The feature that sets this site apart is an arginine on a target helix. It is the first in a row of three positive side chains, each about one helical turn from the next, with greasy residues beside them. A binder here has to satisfy charge and cover hydrophobic surface at once. The target is a DUF6483 family protein from Neglectibacter, possibly one domain of it.

Target sequence: MNGLLTEDYIIRMIHDMVRLLSKILGKQYEQPYGTYEASEIKHSSGLGFPECLYQLADQGEIGRAEDMLFEELDFSDIENLSIALNFYTYLNTFSDDRLEACSFSRDEVLDGLRDCAEEFGVDTALLDAFHD

Starting binder, an 89-residue minibinder: SSVEVELDDGSTVTIDYDPEEDDWFLIFFLNSADGGQVIVAFLLKRKGKSLKEVIEIVKKNLDFFVEVAAKKAGISAEELKKEVLEKLQ

Structure prediction before any mutation:
Amino acid sequence: MNGLLTEDYIIRMIHDMVRLLSKILGKQYEQPYGTYEASEIKHSSGLGFPECLYQLADQGEIGRAEDMLFEELDFSDIENLSIALNFYTYLNTFSDDRLEACSFSRDEVLDGLRDCAEEFGVDTALLDAFHD
Amino acid sequence: SSVEVELDDGSTVTIDYDPEEDDWFLIFFLNSADGGQVIVAFLLKRKGKSLKEVIEIVKKNLDFFVEVAAKKAGISAEELKKEVLEKLQ
């Protein structure tokens, strides 16, 4: 019971954070988004970044996908935050059992998204801190 | 239904309506002490409030928001508060 309530709460926090970050991207960059150029690094699947992230996650290699995300993402261009938003949104669709089978957790999805936003200079740590 | 105020250094503070959740965002786009930009964002959790009501809630709680945002940007909280109050009139 306690774990289920905690999981629903964290699922909602991730959703709220994605909406907030999407608003920041839209507000700050109301011009058409630039296209992220594909990496020249070829992975074992033959896919390039960021498409290979999804194949890794689908194979249960979420930790490796996240490592690759932080290694290959260019944090100097905030438009690239959209890549992280899409990836963590996808992970947030996984059941808790599926995440655990991949040696990952809902908490790690939230933490990863927050860490990624911080690398871009965006602080969203106070989503639930303000109560009137 | 959004409000945007521009500070003297080109920083901005916005109060934006979120129609998907019937809620409000408060977003600071600040020039940091080291020359970059820092973004500090809050979900206000004030569903169903009007813009006028949300502006008053932000003003009432401005010390909290400004202390957090100024700390992240490495700037004076007191000066940030003063400018926001002047511009948010």

The arginine is Arg19, followed by Lys23 and Lys27, with Leu20 and Ile24 alongside. A second patch holds Leu126, Leu127, Ala129 and Phe130, near the acidic Asp123 and Asp128. In the starting design, binder strands 2 to 4 cover the basic helix, while binder helix 1 reaches Phe130.

Structures and outcomes here are all computed, not measured, and only experiments could confirm them. Each variant is compared with the reference, meaning the best design so far.

### Variant 1: Tyr17 and Lys45

The substitutions are glutamine in place of Tyr17 and arginine in place of Lys45. Tyr17, on strand 2, makes only slight contact with target Lys23. Lys45, in a loop, forms a salt bridge with target Asp128.

Predicted affinity decreases sharply, and the reference stays. The model finds no placement it trusts, so there are no new contacts to read. Arginine keeps the positive charge, so charge alone does not explain the loss.

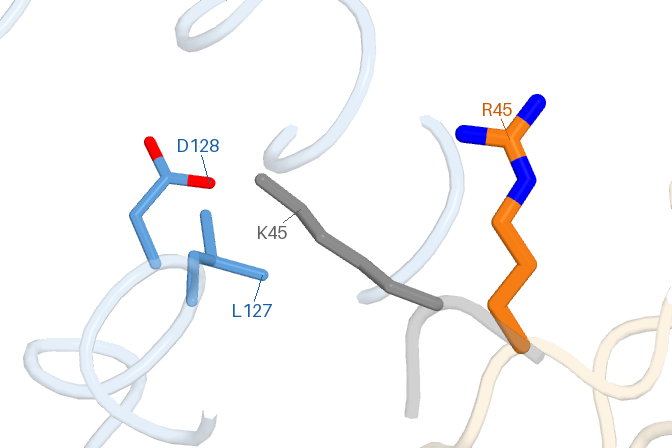
Arginine (orange) in place of binder Lys45 (gray), laid onto the earlier design's pose, with target Leu127 and Asp128 in blue. Throughout, dashed lines are the polar contacts of just the one model drawn; the text counts only contacts that most of the models share.

### Variant 2: Glu21 and Phe29

Here aspartate replaces Glu21 and leucine replaces Phe29. Glu21, in a loop, pairs with target Arg12 and lies against Arg19. Phe29, on strand 3, covers part of target Lys27.

The pair is predicted to be strongly deleterious, and the reference is unchanged. Again no reliable pose emerges. Both new side chains are smaller, so lost reach or coverage may contribute, though the two effects cannot be separated.

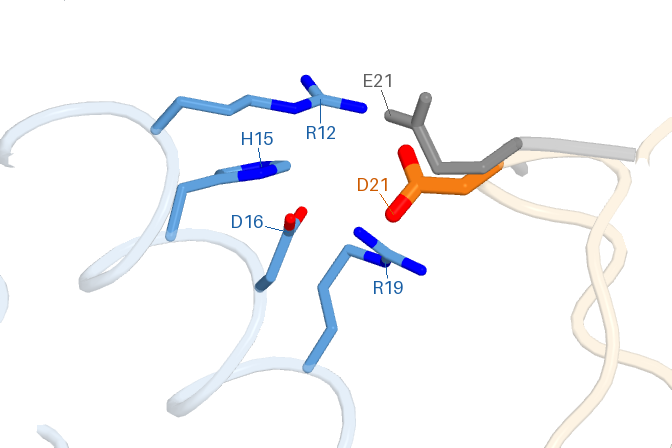
Aspartate in place of binder Glu21, laid onto the earlier design's pose, with target Arg12, His15, Asp16 and Arg19.

### Variant 3: Trp24 and Leu43

Tyrosine takes the place of Trp24, and proline that of Leu43. Trp24, on strand 3, has no steady contact with the target. Leu43, on strand 4, rests against target Asp16.

By the model, this variant is far less likely to bind, and the reference holds. Its pose cannot be trusted. Proline has no backbone N–H to offer and fits poorly within a strand, so it is the likelier culprit, but the pairing leaves that unproven.

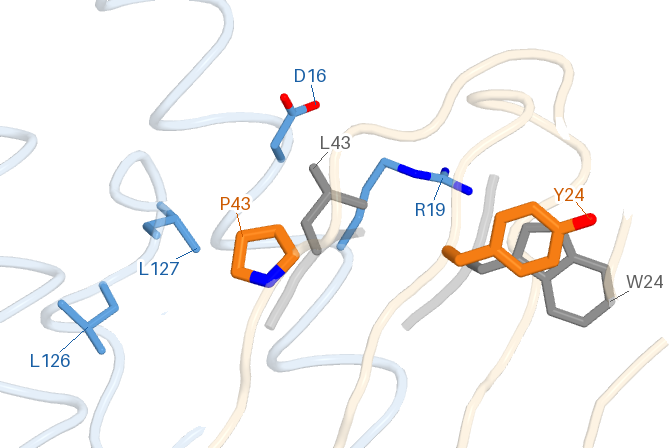
Proline in place of binder Leu43 and tyrosine in place of Trp24, with target Asp16, Arg19, Leu126 and Leu127.

### Variant 4: Phe29 and Lys45

This variant carries valine in place of Phe29, which covers target Lys27, and leucine in place of Lys45, which pairs with target Asp128.

The modelled interaction gets weaker, and the reference stays. Val29 has no steady contact. Leu45 lies against target Asp128 and His131, but cannot replace the lost salt bridge. Elsewhere, binder Asp16 switches its salt bridge from target Lys27 to Lys23, Thr14 gains a hydrogen bond to Lys27, Glu21 loses its pairing with Arg12, and Ile27 leaves Ile24. Lost charge pairing and lost aromatic cover are both plausible causes.

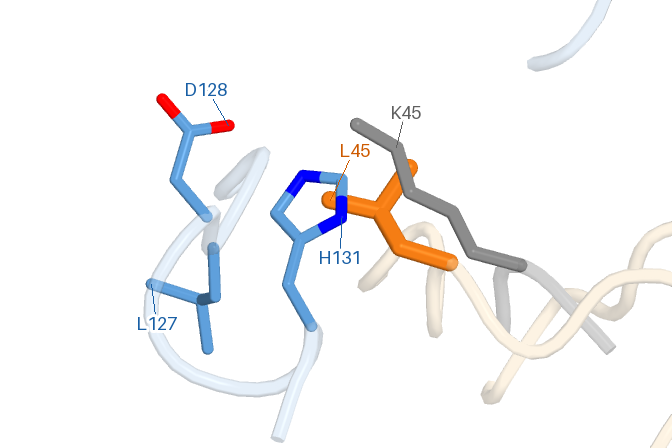
Leucine in place of binder Lys45, with target Leu127, Asp128 and His131.

### Variant 5: Glu21 and Leu43

Aspartate replaces Glu21, the partner of target Arg12, and serine replaces Leu43, which sits against target Asp16.

The result is predicted to be harmful, and the reference is kept. The whole pose shifts. Asp21 still touches Arg12 but now has the like charge of target Asp16 nearby, while the backbone of Ser43 hydrogen-bonds with that of target Leu127 and Ala129. Binder Phe25 leaves Leu20. Serine is small and polar, so weaker hydrophobic cover is a reasonable inference.

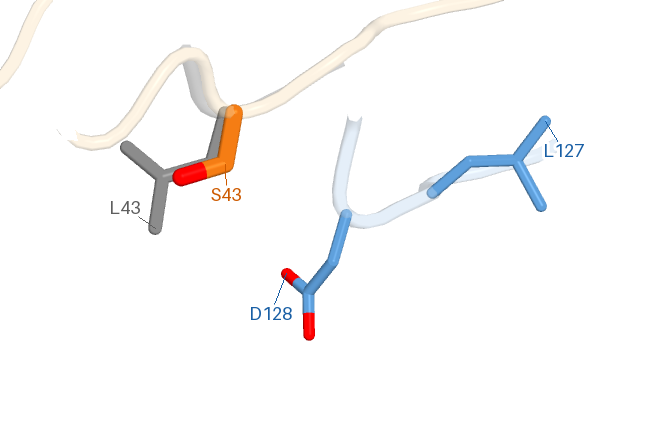
Serine in place of binder Leu43, the old binder laid onto the new pose, with target Leu127 and Asp128.

### Variant 6: Leu43 and Ser76

Isoleucine stands in place of Leu43, and aspartate in place of Ser76, a loop residue with no steady target contact.

This combination is predicted to be neutral, so the reference is not replaced. Ile43 keeps its contact with target Asp16 and adds Leu20; Asp76 stays clear of the target. Leucine and isoleucine are similar in size and greasiness, which fits a small effect.

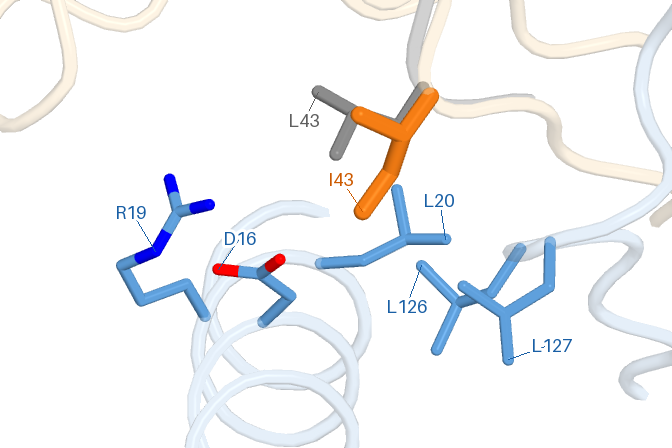
Isoleucine in place of binder Leu43, with target Asp16, Arg19, Leu20, Leu126 and Leu127.

### Variant 7: Arg46

A single substitution: aspartate in place of Arg46. This loop arginine lies against target Phe130 and forms a salt bridge with target Asp132.

Predicted affinity falls by a wide margin, and the reference stands. No dependable pose is found. The change puts a negative charge where a positive one met an acidic residue, so repulsion is a likely reason.

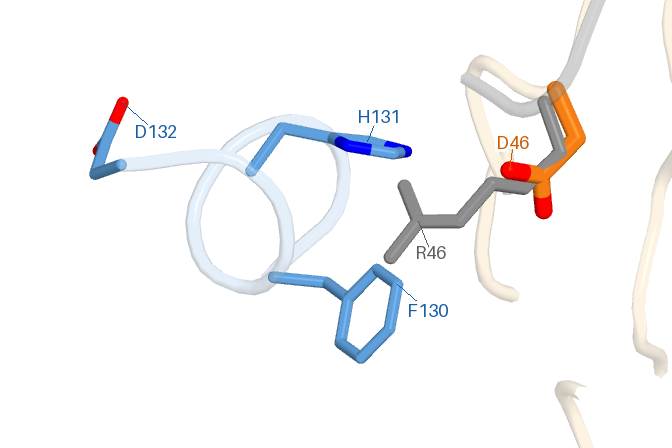
Aspartate in place of binder Arg46, with target Phe130, His131 and Asp132.

### Variant 8: Leu43

Isoleucine in place of Leu43 returns, this time alone. The leucine touches target Asp16.

The substitution is predicted to be beneficial, and this variant becomes the reference. Ile43 now reaches target Leu127 as well as Asp16. Binder Asp23 gains a salt bridge with Arg19, Lys45 gains one with target Asp16, and Thr14 settles against Lys27. Added hydrophobic contact and charge pairing may both help. The contacts do not show why the same change is neutral alongside Asp76.

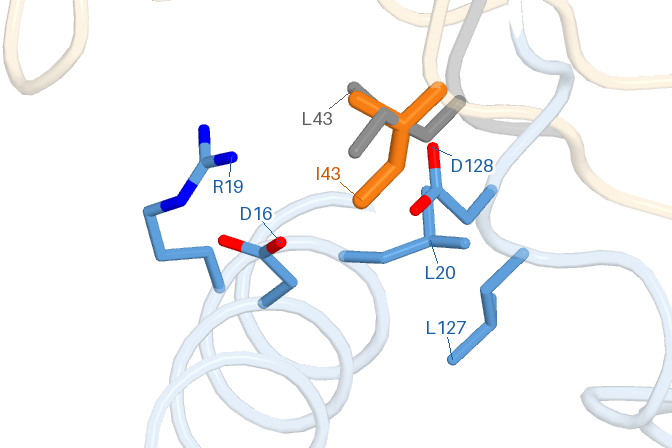
Isoleucine in place of binder Leu43, with target Asp16, Arg19, Leu20, Leu127 and Asp128.

### Variant 9: Phe42 and Phe65

Threonine replaces Phe42, a strand 4 residue that only grazes target Leu20, Leu126 and Leu127. Tyrosine replaces Phe65, on helix 1, which has no steady contact.

The modelled interaction gets stronger, and both substitutions are carried forward. The side chain of Thr42 hydrogen-bonds to the backbone of target Leu126 and lies against that residue, where Tyr65 and Phe64 also make contact. The salt bridges of Asp23 and Lys45 disappear. The polar group threonine brings is a likely gain, but the share owed to Tyr65 is unknown.

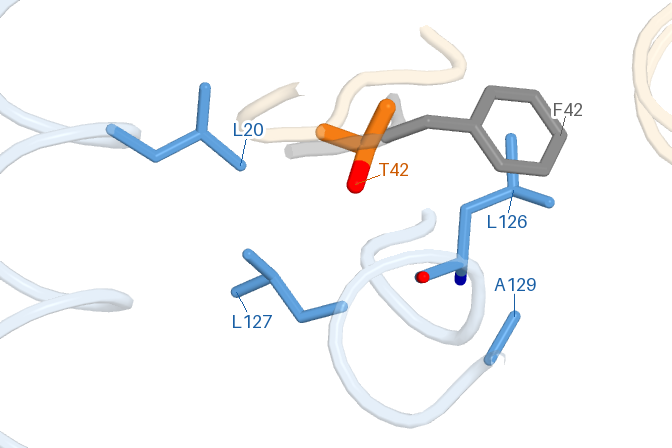
Threonine in place of binder Phe42, with target Leu20, Leu126, Leu127 and Ala129.

### Variant 10: Gln37

Arginine takes the place of Gln37 on strand 4. The glutamine has no steady target contact in the current reference.

The model sees no real difference, and the reference stays. Arg37 makes no steady contact either, which fits a neutral result.

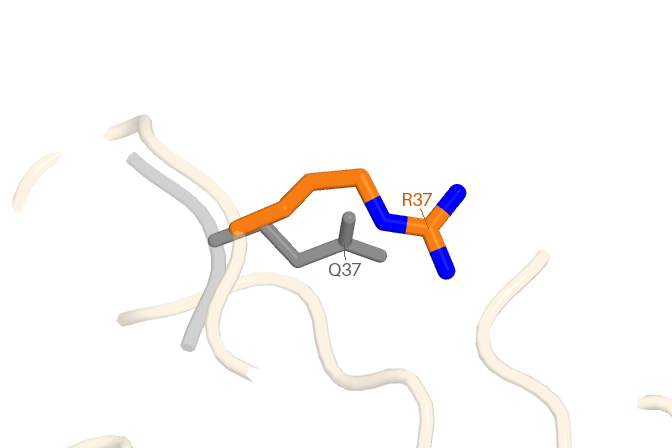
Arginine in place of binder Gln37, with no target residue close enough to be drawn.

### Variant 11: Ile27 and Val68

Leucine replaces Ile27, which lies against target Ile24 from strand 3. Alanine replaces Val68, which touches target Leu126 from helix 1.

Together they are predicted to be harmless but no improvement, so neither is kept. Leu27 moves its contact to Lys23, and Ala68 still touches Leu126. Glu4 gains a salt bridge with Lys27 and Lys45 one with target Asp16, while Tyr65 leaves Leu126. These gains and losses may roughly cancel.

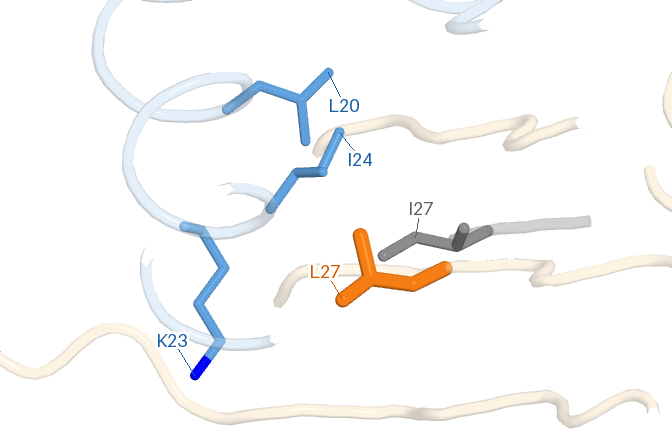
Leucine in place of binder Ile27, with target Leu20, Lys23 and Ile24.

### Variant 12: Arg46 and Val68

Glutamate now replaces Arg46, which rests against target Asp132, and alanine again replaces Val68, a neighbour of target Leu126.

Predicted affinity increases, and the variant becomes the reference with both substitutions. Glu46 has no steady contact, while Ala68 keeps Leu126. Asp23 regains its salt bridge with Arg19, and Lys45 pairs with target Asp16 despite the like charge of Arg19 nearby. Tyr65 again leaves Leu126. The contacts do not explain why an acid at position 46 is acceptable here when aspartate does so badly in the starting design.

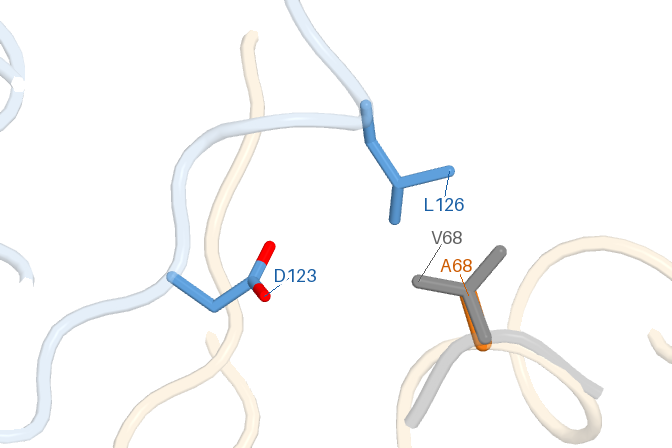
Alanine in place of binder Val68, with target Asp123 and Leu126.

### Variant 13: Tyr65

Leucine is tried in place of Tyr65, which lies against target Phe130.

It is predicted to be neutral, and tyrosine stays. Leu65 keeps the contact with Phe130, suggesting that a greasy surface matters more here than an aromatic ring.

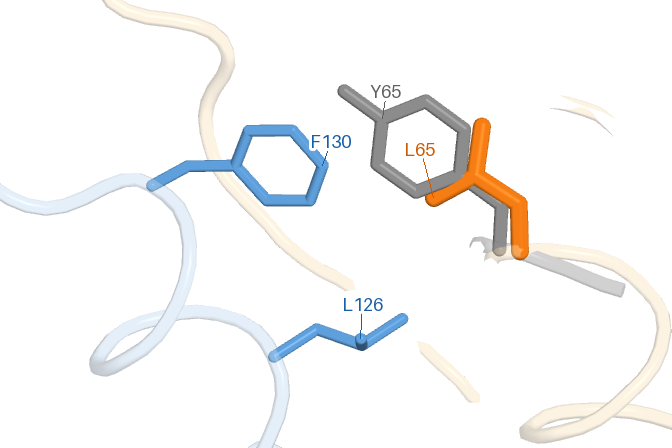
Leucine in place of binder Tyr65, with target Leu126 and Phe130.

### Variant 14: Ala41 and Phe64

Leucine replaces Ala41, and isoleucine replaces Phe64. Ala41, on strand 4, touches target Leu20 and shares a backbone-to-backbone hydrogen bond with Asp123. Phe64, on helix 1, covers Leu126, Ala129 and Phe130.

The pair is predicted to be highly deleterious, leaving the reference in place. No credible pose remains. Extra bulk at position 41 may crowd the close strand contact, but the loss of Phe64 could matter too.

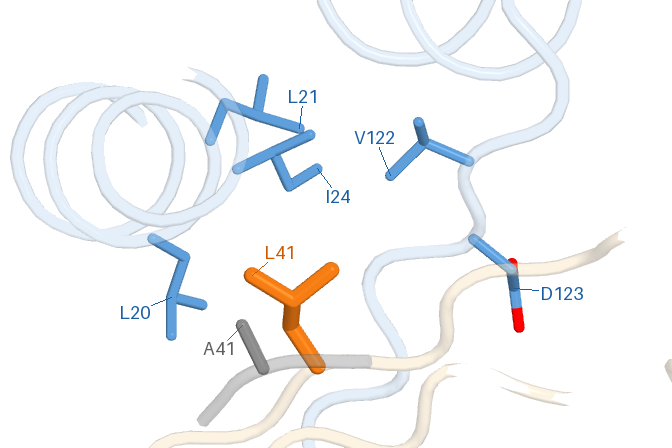
Leucine in place of binder Ala41, with target Leu20, Leu21, Ile24, Val122 and Asp123.

### Variant 15: Asp23 and Ala41

Glutamine stands in place of Asp23, the strand 3 partner of target Arg19, and methionine in place of Ala41, with its contacts to target Leu20 and Asp123.

By the model, binding becomes much less likely, and the reference remains. The placement is unreliable. Glutamine lacks the charge to form a salt bridge, and methionine is bulkier than alanine; either could be responsible.

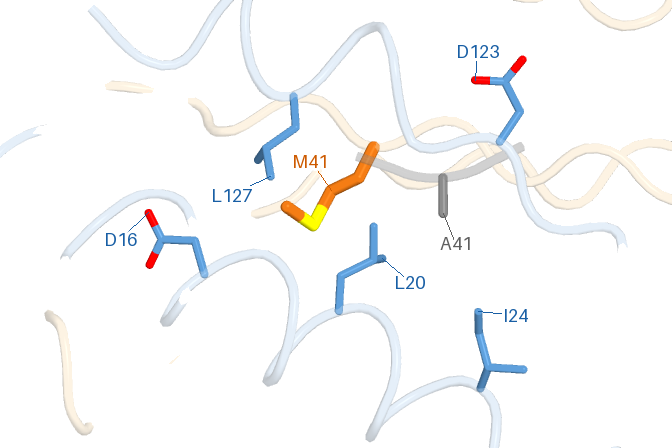
Methionine in place of binder Ala41, with target Asp16, Leu20, Ile24, Asp123 and Leu127.

### Variant 16: Phe29 and Ala41

Valine replaces both Phe29, which covers target Lys27, and Ala41, which sits close to Leu20 and Asp123.

Predicted affinity drops steeply, with no change of reference. The model cannot place this binder with confidence either. Even valine's modest added size may be too much at position 41, though the smaller residue at 29 confounds the test.

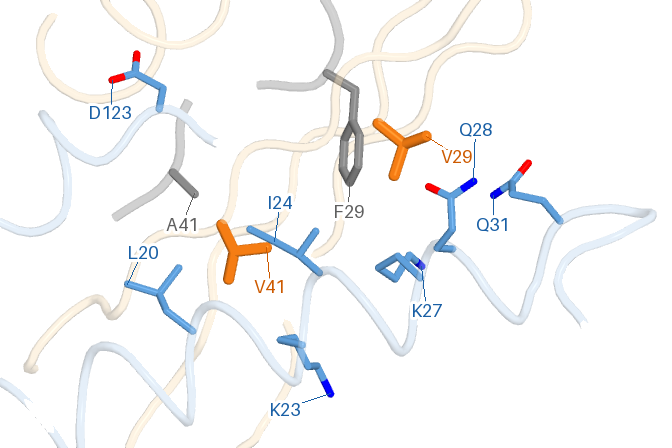
Valine in place of binder Ala41 and Phe29, with target Leu20, Lys23, Ile24, Lys27, Gln28, Gln31 and Asp123.

### Variant 17: Phe25 and Thr42

Glutamine replaces Phe25, which spreads over target Arg19, Leu20 and Lys23 from strand 3. Tryptophan replaces Thr42, whose side chain hydrogen-bonds to the backbone of Leu126 and Leu127.

The modelled interaction becomes far weaker, and the reference stays. Gln25 keeps Leu20 and Lys23 but loses Arg19; Trp42 merely brushes Leu20. Binder Asp16 moves its salt bridge from Lys23 to Lys27. The lost threonine hydrogen bonds are a likely part of the cost.

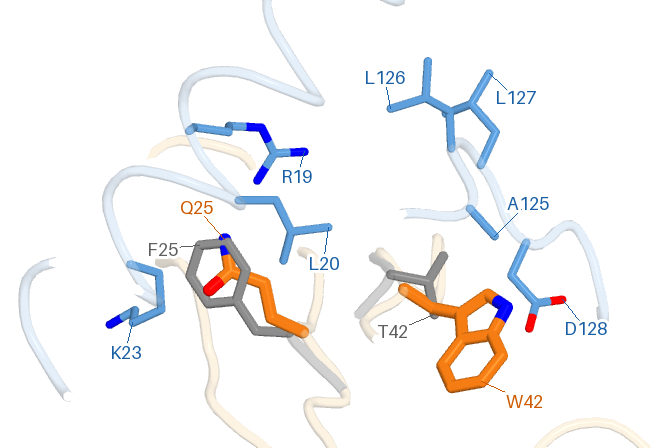
Tryptophan in place of binder Thr42 and glutamine in place of Phe25, with target Arg19, Leu20, Lys23, Ala125, Leu126, Leu127 and Asp128.

### Variant 18: Asp16 and Phe25

Glutamate replaces both binder Asp16, which pairs with target Lys23 from strand 2, and Phe25, which covers Arg19, Leu20 and Lys23.

This is predicted to be severely harmful, and the reference is retained. No trustworthy pose appears. Glutamate at position 25 could attract the basic residues but gives up the aromatic cover over Leu20, a plausible reason for the loss.

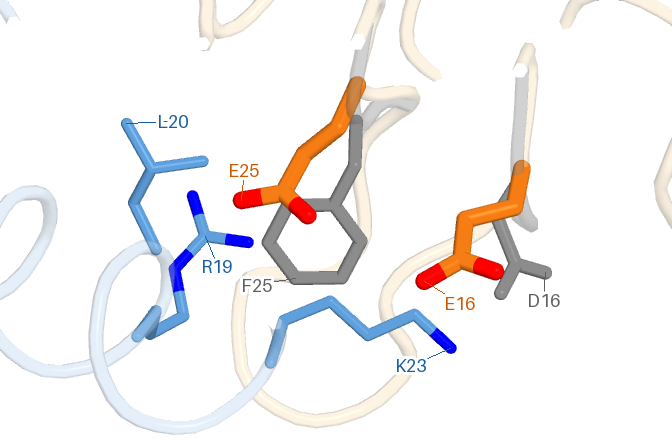
Glutamate in place of binder Phe25 and Asp16, laid onto the earlier design's pose, with target Arg19, Leu20 and Lys23.

### Variant 19: Glu4 and Asp18

Leucine replaces Glu4, which pairs with target Lys27 from strand 1, and glutamine replaces Asp18, which pairs with Arg19 from strand 2.

Predicted affinity decreases greatly, and the reference is not displaced. Leu4 has no steady contact, and Gln18 only skims Arg19 and Lys23. The salt bridge between Asp23 and Arg19 also goes. Removing two negative charges opposite a basic helix is the likely cause.

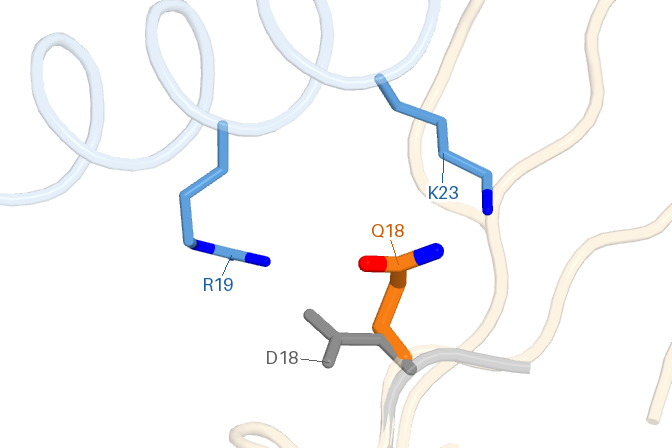
Glutamine in place of binder Asp18, with target Arg19 and Lys23.

### The final design

The best design is therefore variant 12, which carries Thr42, Ile43, Glu46, Tyr65 and Ala68. Its predicted affinity is far higher than that of the starting design, and its modelled interface is confident.

Final binder: SSVEVELDDGSTVTIDYDPEEDDWFLIFFLNSADGGQVIVATILKEKGKSLKEVIEIVKKNLDFYVEAAAKKAGISAEELKKEVLEKLQ

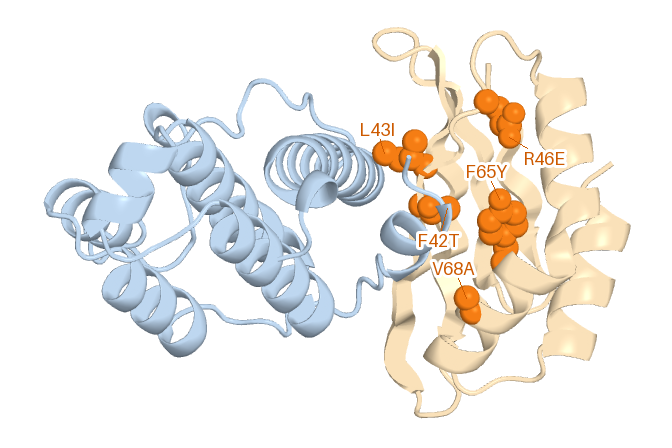
The whole final complex, target pale blue and binder pale orange, with the side chains that differ from the start as orange spheres.

### What this target wants from a binder

Against the basic helix, the predictions favor acids set among greasy residues. Binder Glu4, Asp16, Asp18 and Asp23 pair with Arg19, Lys23 and Lys27, and every variant that alters one of them does far worse, always with a second substitution. Phe25 and Phe29 supply aromatic cover. Polar or acidic replacements at 25, and smaller ones at 29, appear only in losing pairs. Position 27 seems to accept isoleucine or leucine.

On strand 4, the predictions favor alanine at 41, since leucine, methionine and valine all accompany large losses. They favor threonine at 42, and isoleucine at 43 over leucine, with proline and serine best avoided. Lysine suits position 45, where it can pair with target Asp128 or Asp16. Glu21 looks preferable to aspartate.

Helix 1 needs greasy contact with Leu126 and Phe130: Phe64 is worth keeping, position 65 accepts tyrosine or leucine, and alanine is tolerated at 68. Lys72, facing Glu118 and Asp123, is untested. Position 46 remains open, because its two acidic substitutions were tried in different backgrounds with opposite results.